# Reshaping a minibinder against a 2Fe-2S ferredoxin

The binder in this study covers a mixed surface on a 2Fe-2S ferredoxin from Pseudomonadota. Helices and loops of the target bring together a patch of nonpolar side chains, accompanied by acidic loop residues and basic helical ones. The binder is a 70-residue protein with four strands and two helices.

Target sequence: MTAIPYARVLFAGPDLGRGSFGELFRRQLIALRGEAALADIVDTGDGYDALWQRVQESPRPLLVIDLEVESSTQHLDWLRSELARLGAPEGLFVASPLGQFDSDPASVACALAERRELHLDCLEVPELPERHSWSCIPPHARRLLLCNGPRCTRRGALPLWKKLRETLKAAGKLECEGGVHITRTQCQFPCDSGPTASLYPEGEWYRIRDEAEVLRWVQERIVEERQVPELLMEP

Starting binder sequence: FAMLSLIDDEWILRVKTRRPEVVDLLRSQDVERWEEREGDWHSIELYFRDEEEAIRVAEEVFNRMRELAR

Predicted complex (target, then binder):
Amino acid sequence: MTAIPYARVLFAGPDLGRGSFGELFRRQLIALRGEAALADIVDTGDGYDALWQRVQESPRPLLVIDLEVESSTQHLDWLRSELARLGAPEGLFVASPLGQFDSDPASVACALAERRELHLDCLEVPELPERHSWSCIPPHARRLLLCNGPRCTRRGALPLWKKLRETLKAAGKLECEGGVHITRTQCQFPCDSGPTASLYPEGEWYRIRDEAEVLRWVQERIVEERQVPELLMEP
Amino acid sequence: FAMLSLIDDEWILRVKTRRPEVVDLLRSQDVERWEEREGDWHSIELYFRDEEEAIRVAEEVFNRMRELAR
């Protein structure tokens, strides 16, 4: 059993400290690390302010495990940069799954704590621009608002969202100059005609129902700048 | 890796796995599902209206993933 070199290990992630998922996570973490580990959970569901505060209050050396499904090296670089800006970055380390683990959240959290080769030093962050891409308004000429309210979700709005982002990116139109800023919204109505998408500043409303219609809409409306009346919704 | 989220009053179990056993377990659930594949990795999302069902399935999936990862 290898001794952990950290004075504290924090387990950070959305909804880890609340709700039924939080209860499940806590129960499974207890089974793996004991009840004392519960004090080291930091819920990021309302943003990172709680994490910033816990890091400032924690003894060094400190490991922050950021449990994020969409983790990436860019996210981890951002996190290290923010943590370093809090002051006292000596002895401060972070880790994230980075798509390398095929297991449940509690086991991944515990495995990351023991995989020292995956722990990144906050002192070793490259200097980043004052403004990061995620802290800036993305360039765009228009916005597509896709309804992800409950009825549209049942009609496939979440897979549609993912396909729209992929297709716009492949066409060189995702969140770039002259391109499309795409956002999911709560219900926009009409829900019984969904999945509903609206394009602004044009004010055009669409029903986009499957991958073929996504491909058609992006190609014809965005790339070729033509109307797609078959997908338009009447006012 | 796997997580369960509550978004817009709907529970979403999000799983990324290479294990056919986990994929089969997820596909066996009688709920709305979304799937995508990149190479050997499956990205699968299950959508639940009922919290108790979401937690039951999530726990079953997490336990199975843990057993297979040993």
């Amino acid at each position: 059993m290898t001794a952990i070199p950290y004075a504290r290990v924090l387990f950070a992630g959305p909804d880890l400290g609340r709700g039924s998922f939080g209860e499940l996570f806590r129960r499974q973490l207890i089974a793996l690390r004991g009840e004392a580990a519960l004090a080291d959970i930091v819920d990021t569901g309302d943003g990172y302010d709680a994490l910033w505060q816990r890091v400032q209050e924690s003894p060094r050396p400190l490991l922050v495990i950021d449990l994020e499904v969409e983790s990436s090296t860019q996210h981890l670089d951002w996190l290290r940069s923010e943590l370093a800006r809090l002051g006292a970055p000596e002895g401060l380390f972070v880790a994230s799954p980075l798509g390398q683990f095929d297991s449940d959240p509690a086991s991944v959290a515990c495995a990351l704590a023991e995989r020292r080769e995956l722990h990144l030093d906050c002192l070793e962050v490259p200097e980043l621009p004052e403004r990061h891409s995620w802290s800036c308004i993305p360039p765009h000429a228009r916005r597509l608002l896709l309804c992800n309210g409950p009825r549209c979700t049942r009609r496939g709005a979440l897979p549609l969202w993912k396909k729209l982002r992929e297709t716009l990116k492949a066409a060189g139109k995702l969140e770039c100059e002259g391109g499309v800023h795409i956002t999911r919204t709560q219900c926009q109505f009409p829900c019984d005609s969904g999945p509903t998408a609206s394009l602004y500043p044009e004010g055009e409303w669409y029903r986009i129902r499957d991958e073929a219609e996504v491909l058609r809409w992006v190609q014809e409306r965005i790339v070729e700048e033509r109307q797609v009346p078959e997908l338009l919704m009447e006012p | 890796f796997a997580m369960l989220s509550l978004i817009d009053d709907e529970w979403i179990l999000r799983v990324k796995t290479r294990r056919p056993e986990v994929v089969d377990l997820l596909r066996s659930q009688d709920v709305e599902r979304w799937e995508e594949r990149e190479g050997d990795w499956h990205s699968i999302e299950l959508y639940f209206r009922d919290e108790e069902e979401a937690i039951r399935v999530a726990e079953e999936v997490f336990n199975r993933m843990r057993e297979l990862a040993r």

All structures and binding outcomes here are computed, not measured. Each variant is compared with the baseline, the best design up to that point, and its swaps are carried forward only if it becomes the new baseline.

In the starting model, binder Phe1 rests against target Leu67, Val69, Pro97, Pro105 and Val108, and its backbone hydrogen-bonds to that of target Phe101. The binder's second helix runs from target Ser20 to Asp104.

## W34Y

Binder Trp34, on the third strand, lies against target Pro159 and Lys162. With W34Y, the predicted association with the target deteriorates sharply. The model cannot place the variant with confidence. Tyrosine's smaller ring may cover these residues less well, at least in this sequence background.

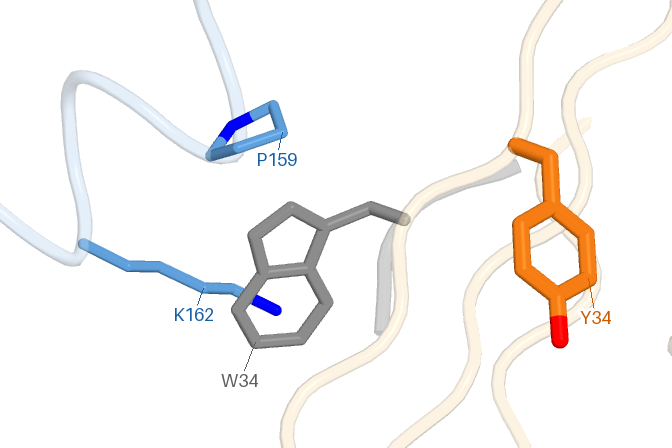
W34Y laid onto the earlier design's pose, with the old side chain gray, the new one orange, and target Pro159 and Lys162 blue. The close-ups each come from a single predicted structure, whose polar contacts are dashed; some don't hold up in repeat predictions, and the text doesn't count them.

## A2G, W34Y and N63D

Here W34Y is joined by swaps at binder Ala2, which grazes target Ser103 and Pro105 from the first strand, and Asn63, which grazes target Gln28 from the second helix. The predicted binding outlook is negative.

The binder shifts, leaving Gly2 near target Pro14 and Asp15, and its Tyr34 and Asp63 without stable partners. Binder Phe1 loses its backbone hydrogen bond and part of its packing, which may explain the decline, though no single swap can be blamed.

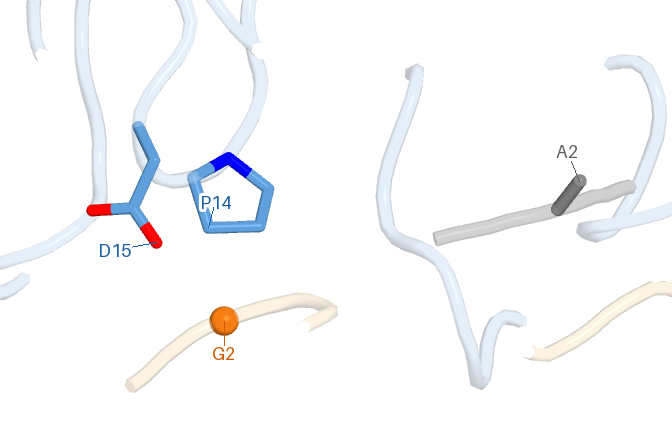
A2G near target Pro14 and Asp15, with the old binder laid onto the new pose.

## E10D, I55V and R66V

Binder Glu10, on the second strand, brushes target Thr153. On the binder's second helix, Ile55 meets target Ser20 and Phe21, and Arg66 forms a salt bridge with target Asp104. For this variant, the computed strength of binding shrinks greatly. No reliable complex emerges. Valine cannot keep the salt bridge and is a poor helix former, but the swaps are not tested separately.

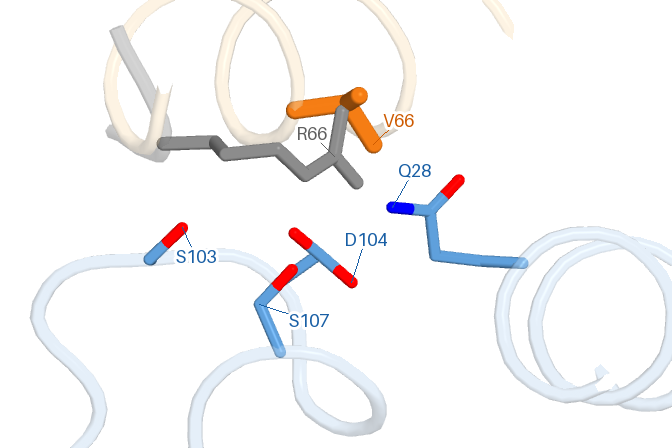
R66V with target Gln28, Ser103, Asp104 and Ser107.

## N63D

The binder is altered by N63D alone, at the helical position that lightly touches target Gln28. Its predicted grip is thereby loosened severely, and its placement becomes uncertain. So slight a contact does not explain the loss, although the added negative charge may be unwelcome.

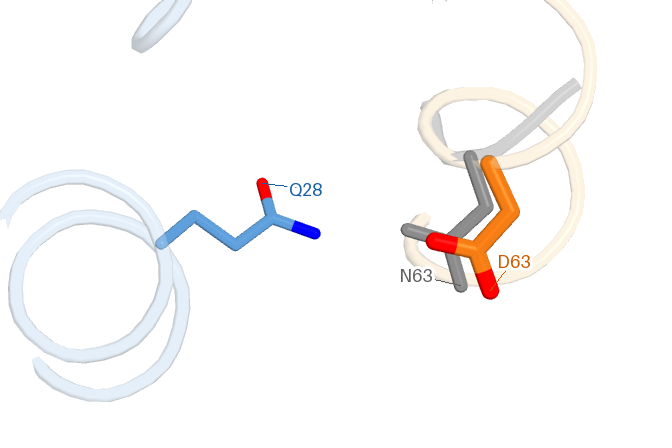
N63D laid onto the earlier design's pose, beside target Gln28.

## W34F, E45I and I55M

These swaps replace binder Trp34, against target Pro159 and Lys162; Glu45, on the fourth strand at the edge of target Leu158; and Ile55, against target Ser20 and Phe21. With all three, the modelled association deteriorates markedly.

Binder Phe34 meets target Gly156 and Pro159, Ile45 remains peripheral, and Met55 reaches target Ser20, Glu23 and Leu24. Binder Phe1 gains packing with target Phe101 but leaves Leu67, Pro97 and Pro105. The new contacts apparently fail to compensate for that loss.

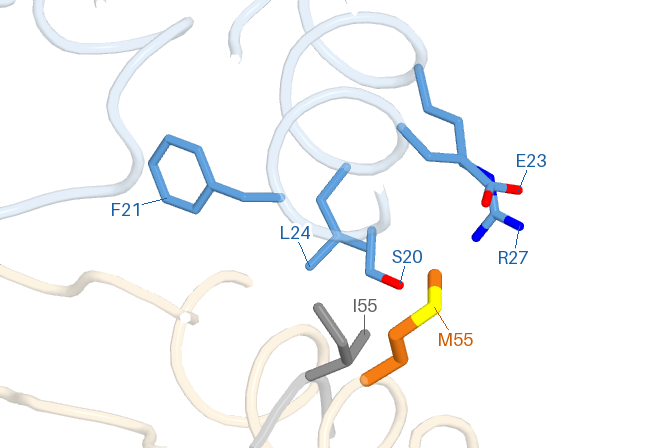
I55M with target Ser20, Phe21, Glu23, Leu24 and Arg27.

## E21S, L25V and W34F

Binder Glu21 and Leu25 sit in the first helix without lasting target contacts, while Trp34 covers target Pro159 and Lys162. The computed binding outlook is strongly negative.

None of the new side chains engages the target. The binder moves, and its Phe1 again loses packing and the backbone hydrogen bond. Suspicion falls on W34F, shared with the previous variant, although the helix swaps could act through the fold.

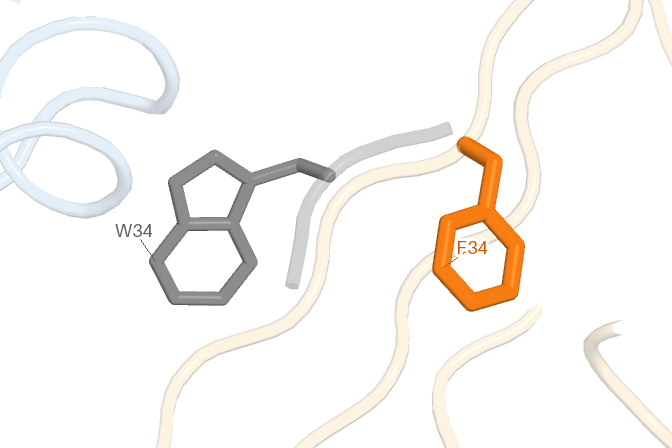
W34F with the old binder laid onto the new pose and no target residue close enough to draw.

## A2G, L6E and W34Y

On the binder's first strand, Ala2 skims target Ser103 and Pro105, and Leu6 has no regular partner. Both change together with Trp34, the neighbour of target Pro159 and Lys162. For this variant, the predicted strength of binding grows, and it becomes the baseline.

Binder Tyr34 lies against target Lys162 and hydrogen-bonds to Glu166. Binder Gly2 keeps alanine's light contacts, Glu6 just reaches target Asp15, and Trp41 gains packing against target Gln100 and Phe101. Since W34Y alone fares badly, the benefit seems to depend on the accompanying swaps. The result of a swap in one background need not transfer to another.

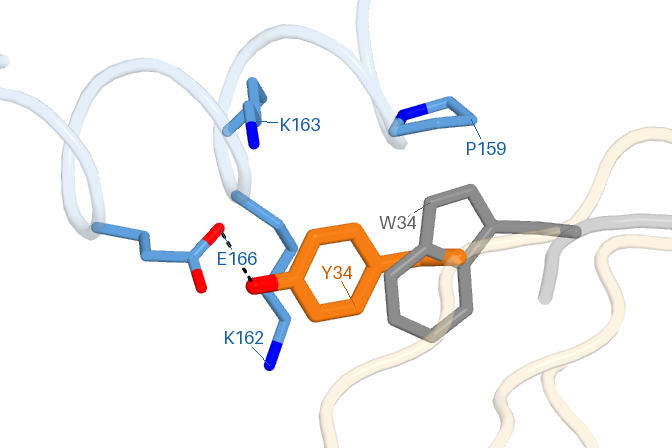
W34Y with target Pro159, Lys162, Lys163 and Glu166.

## F62L

The binder is altered by F62L, where a ring on its second helix nestles among target Phe21, Leu24, Asp104 and Pro105. Its modelled grip is thereby greatly loosened, and no dependable arrangement is found. Leucine is also nonpolar, so the site probably needs the size or flat shape of the ring.

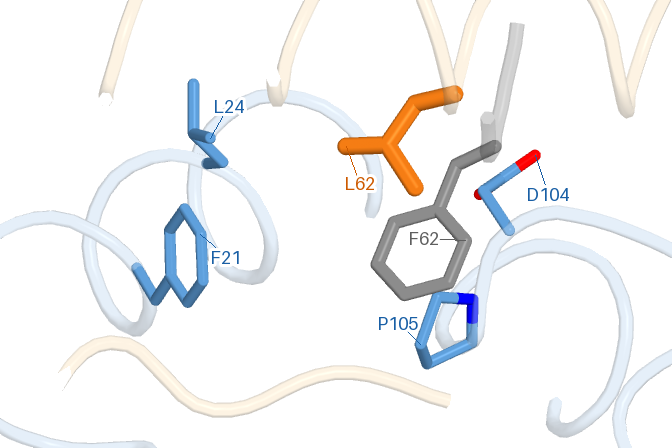
F62L among target Phe21, Leu24, Asp104 and Pro105.

## R19S

Binder Arg19, in a loop, lies against target Asp102, forming a salt bridge and a hydrogen bond to its backbone. With R19S, the predicted association seems to hold, and the baseline retains arginine.

Binder Ser19 hydrogen-bonds to target Asp102 through its own backbone, and binder Phe1 gains a backbone bond with target Ser103. The salt bridge appears dispensable, perhaps because these bonds substitute for it.

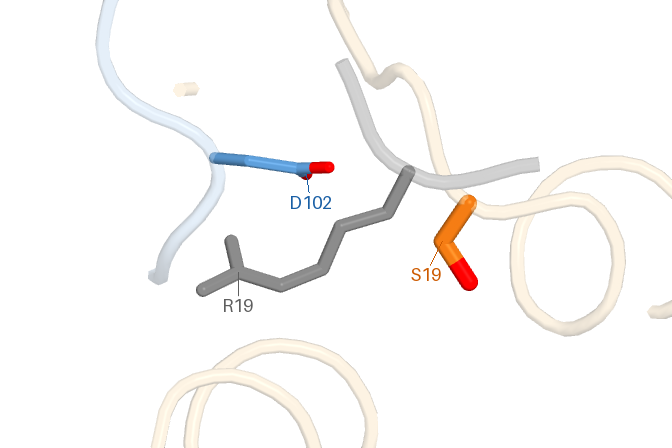
R19S beside target Asp102.

## R66P

This swap replaces binder Arg66, the helical residue paired with target Asp104. The expected binding outlook is strongly negative. The model settles on no clear complex. Proline removes the positive charge and lacks the backbone amide hydrogen that a helix uses, so both the contact and its scaffold may suffer.

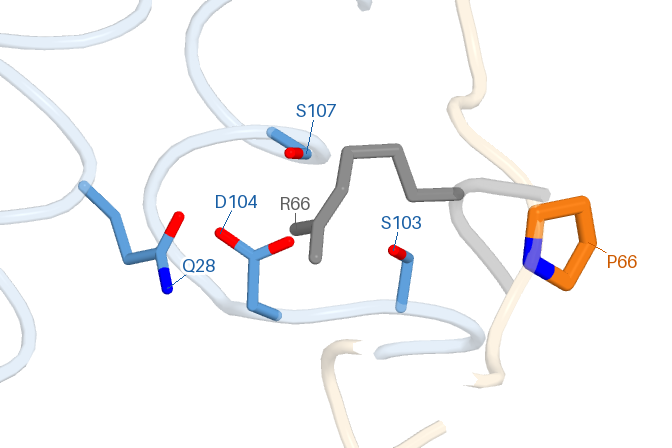
R66P with target Gln28, Ser103, Asp104 and Ser107.

## Y47E

In the baseline, binder Tyr47 on the fourth strand rests on target Leu158 and Pro159. For the Y47E variant, the computed strength of binding persists, and the swap is not adopted.

Binder Glu47 makes no lasting contact, while a close approach of like charges between binder Glu45 and target Glu70 disappears. Either the tyrosine contributes little, or the reduced repulsion offsets its loss.

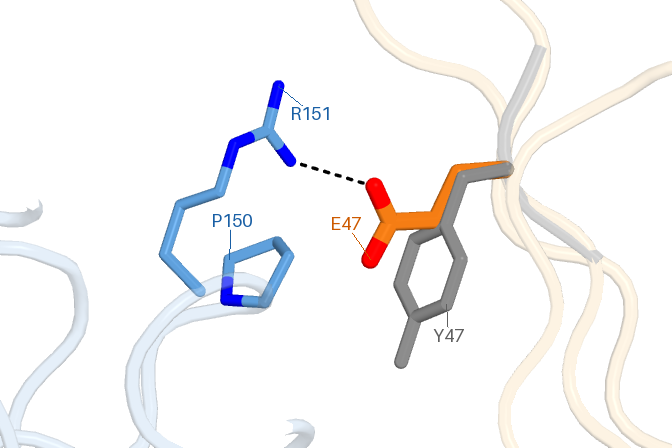
Y47E with target Pro150 and Arg151, the old binder laid onto the new pose.

## I55A

The binder is altered by I55A, at a second-helix position that now presses on target Ser20 and Leu24. Its predicted grip is thereby tightened, and this variant becomes the baseline.

Alanine only grazes those residues, but along the same binder helix Glu51 gains packing with target Ser20, and Arg66 with target Gln28. A small side chain that favors helices may let the whole helix settle more closely, giving up local contact for a better fit elsewhere.

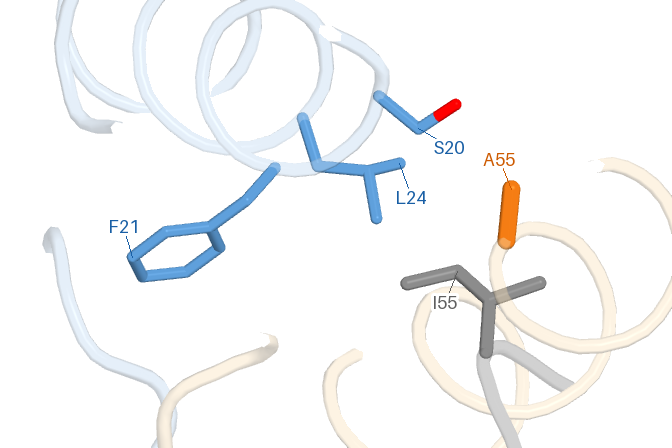
I55A with target Ser20, Phe21 and Leu24.

## W41N, E51Y and M65Q

Binder Trp41, on the fourth strand, covers target Gln100, Phe101 and Asp102. On the binder's second helix, Glu51 hydrogen-bonds to target Ser20, and Met65 leans on target Ser103. With these swaps, the computed association deteriorates sharply. The variant has no trustworthy placement. Lost packing along the target loop and disturbed hydrogen bonding are both plausible causes, and they cannot be separated here.

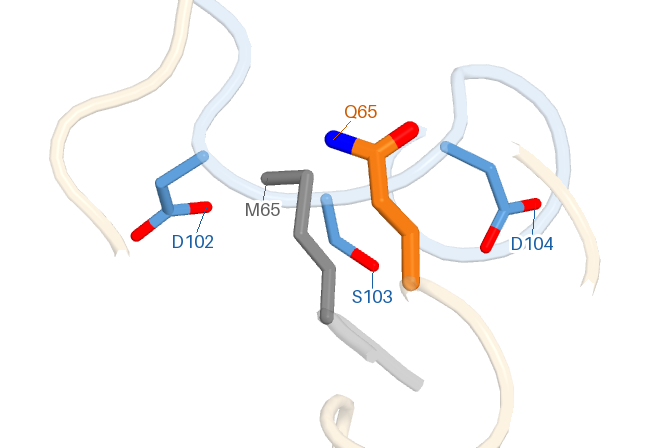
M65Q with target Asp102, Ser103 and Asp104.

## M3E, A55D and R66Y

Binder Met3 extends from the first strand among target Pro14, Phe21, Leu67, Glu68 and Val69. Binder Ala55 skims target Ser20 and Leu24, and binder Arg66 bonds with target Gln28 and Asp104. The predicted binding outlook is strongly negative.

No convincing complex results. Placing carboxylates against nonpolar residues is generally costly because they must shed water, and tyrosine cannot replace arginine's salt bridge. Any of the swaps could be responsible.

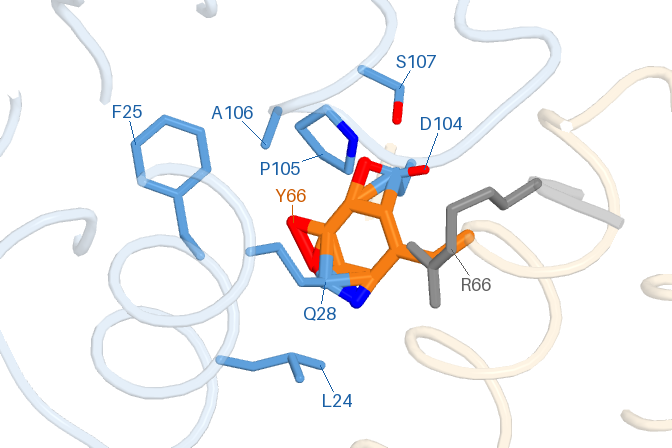
R66Y with nearby target residues, including Leu24, Gln28, Asp104 and Pro105.

## M65D

Binder Met65, late in the second helix, contacts target Ser103. For the M65D variant, the modelled strength of binding shrinks drastically. The binder's position is left unresolved. Target Ser103 is flanked by Asp102 and Asp104, so another aspartate probably brings repulsion while removing methionine's packing.

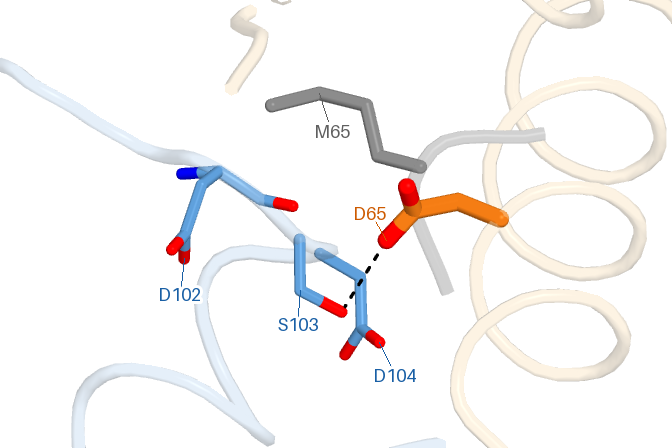
M65D with target Asp102, Ser103 and Asp104.

## Y34F

The binder is altered by Y34F, which removes only the hydroxyl from the ring lying against target Pro159 and Lys162. Its predicted grip is thereby loosened severely.

The binder slides until Phe34 merely brushes target Arg154. New contacts form elsewhere, but binder Phe1 loses target Leu67, Pro97 and its backbone bond to Phe101. Tyrosine and tryptophan can both donate a hydrogen bond, whereas phenylalanine cannot, so a polar group on this ring may help position the binder.

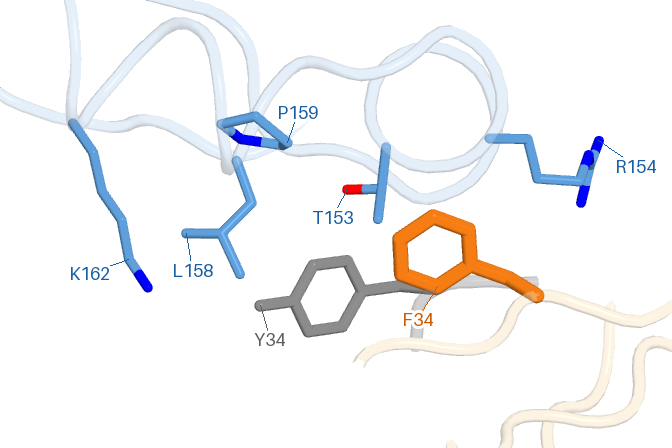
Y34F with target Thr153, Arg154, Leu158, Pro159 and Lys162.

## E59N

Binder Glu59, midway along the second helix, lies on target Leu24 and forms a salt bridge with target Arg27. With E59N, the modelled association deteriorates greatly.

The shorter, neutral asparagine keeps the packing but loses the salt bridge. Although binder Arg18 gains one with target Asp102, binder Phe1 loses its backbone bond and some packing. The original charge pair may therefore help align the wider interface.

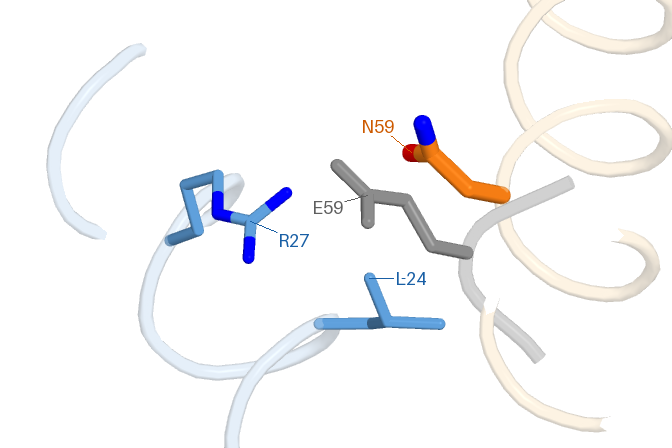
E59N with target Leu24 and Arg27.

## T17L, R18H and E45L

Binder Thr17, on the second strand, hydrogen-bonds to target Asp102, as does the backbone of the binder's next residue, Arg18. Binder Glu45 sits near target Glu70 and pairs with target Lys162. The computed binding outlook is strongly negative.

The model finds no secure placement. Leucine side chains can supply neither threonine's hydrogen bond nor glutamate's salt bridge, which suggests a cause without isolating one.

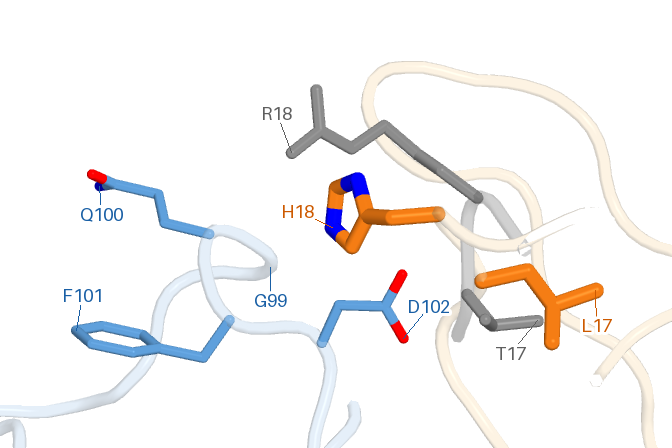
R18H and T17L laid onto the earlier design's pose, with target Gly99, Gln100, Phe101 and Asp102.

## The resulting design and what the target asks of it

The best design overall carries A2G, L6E, W34Y and I55A. It is predicted to bind far better than the starting design, and its interface is modelled with confidence.

Final binder sequence: FGMLSEIDDEWILRVKTRRPEVVDLLRSQDVERYEEREGDWHSIELYFRDEEEAARVAEEVFNRMRELAR

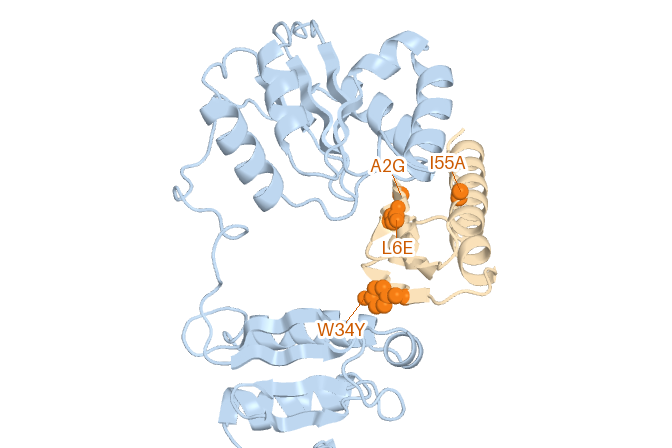
The whole final complex, with the target pale blue, the binder pale orange, and side chains that differ from the start as orange spheres.

The predictions favor a nonpolar core in which binder Phe1, Met3 and Phe62 cover the patch around target Phe21, Leu67, Val69 and Pro105. Leucine is no substitute at binder position 62. Binder Phe1 is never swapped, but its contacts erode repeatedly in poorer variants.

Around this core, the models favor complementary charges, with binder Glu59 facing target Arg27 and binder Arg66 facing target Asp104, though the swaps at 66 alter more than charge. Binder Thr17, Arg18, Trp41 and Met65 hold the target loop around Asp102, with only Met65 tested singly. Binder position 55 does best with a small alanine. Position 34 appears to need an aromatic ring that can donate a hydrogen bond, with tyrosine favored only alongside Gly2 and Glu6.

Binder positions 19 and 47 tolerate serine and glutamate, respectively. The predictions argue against aspartate at 63 or 65, proline at 66, asparagine at 59 and phenylalanine at 34.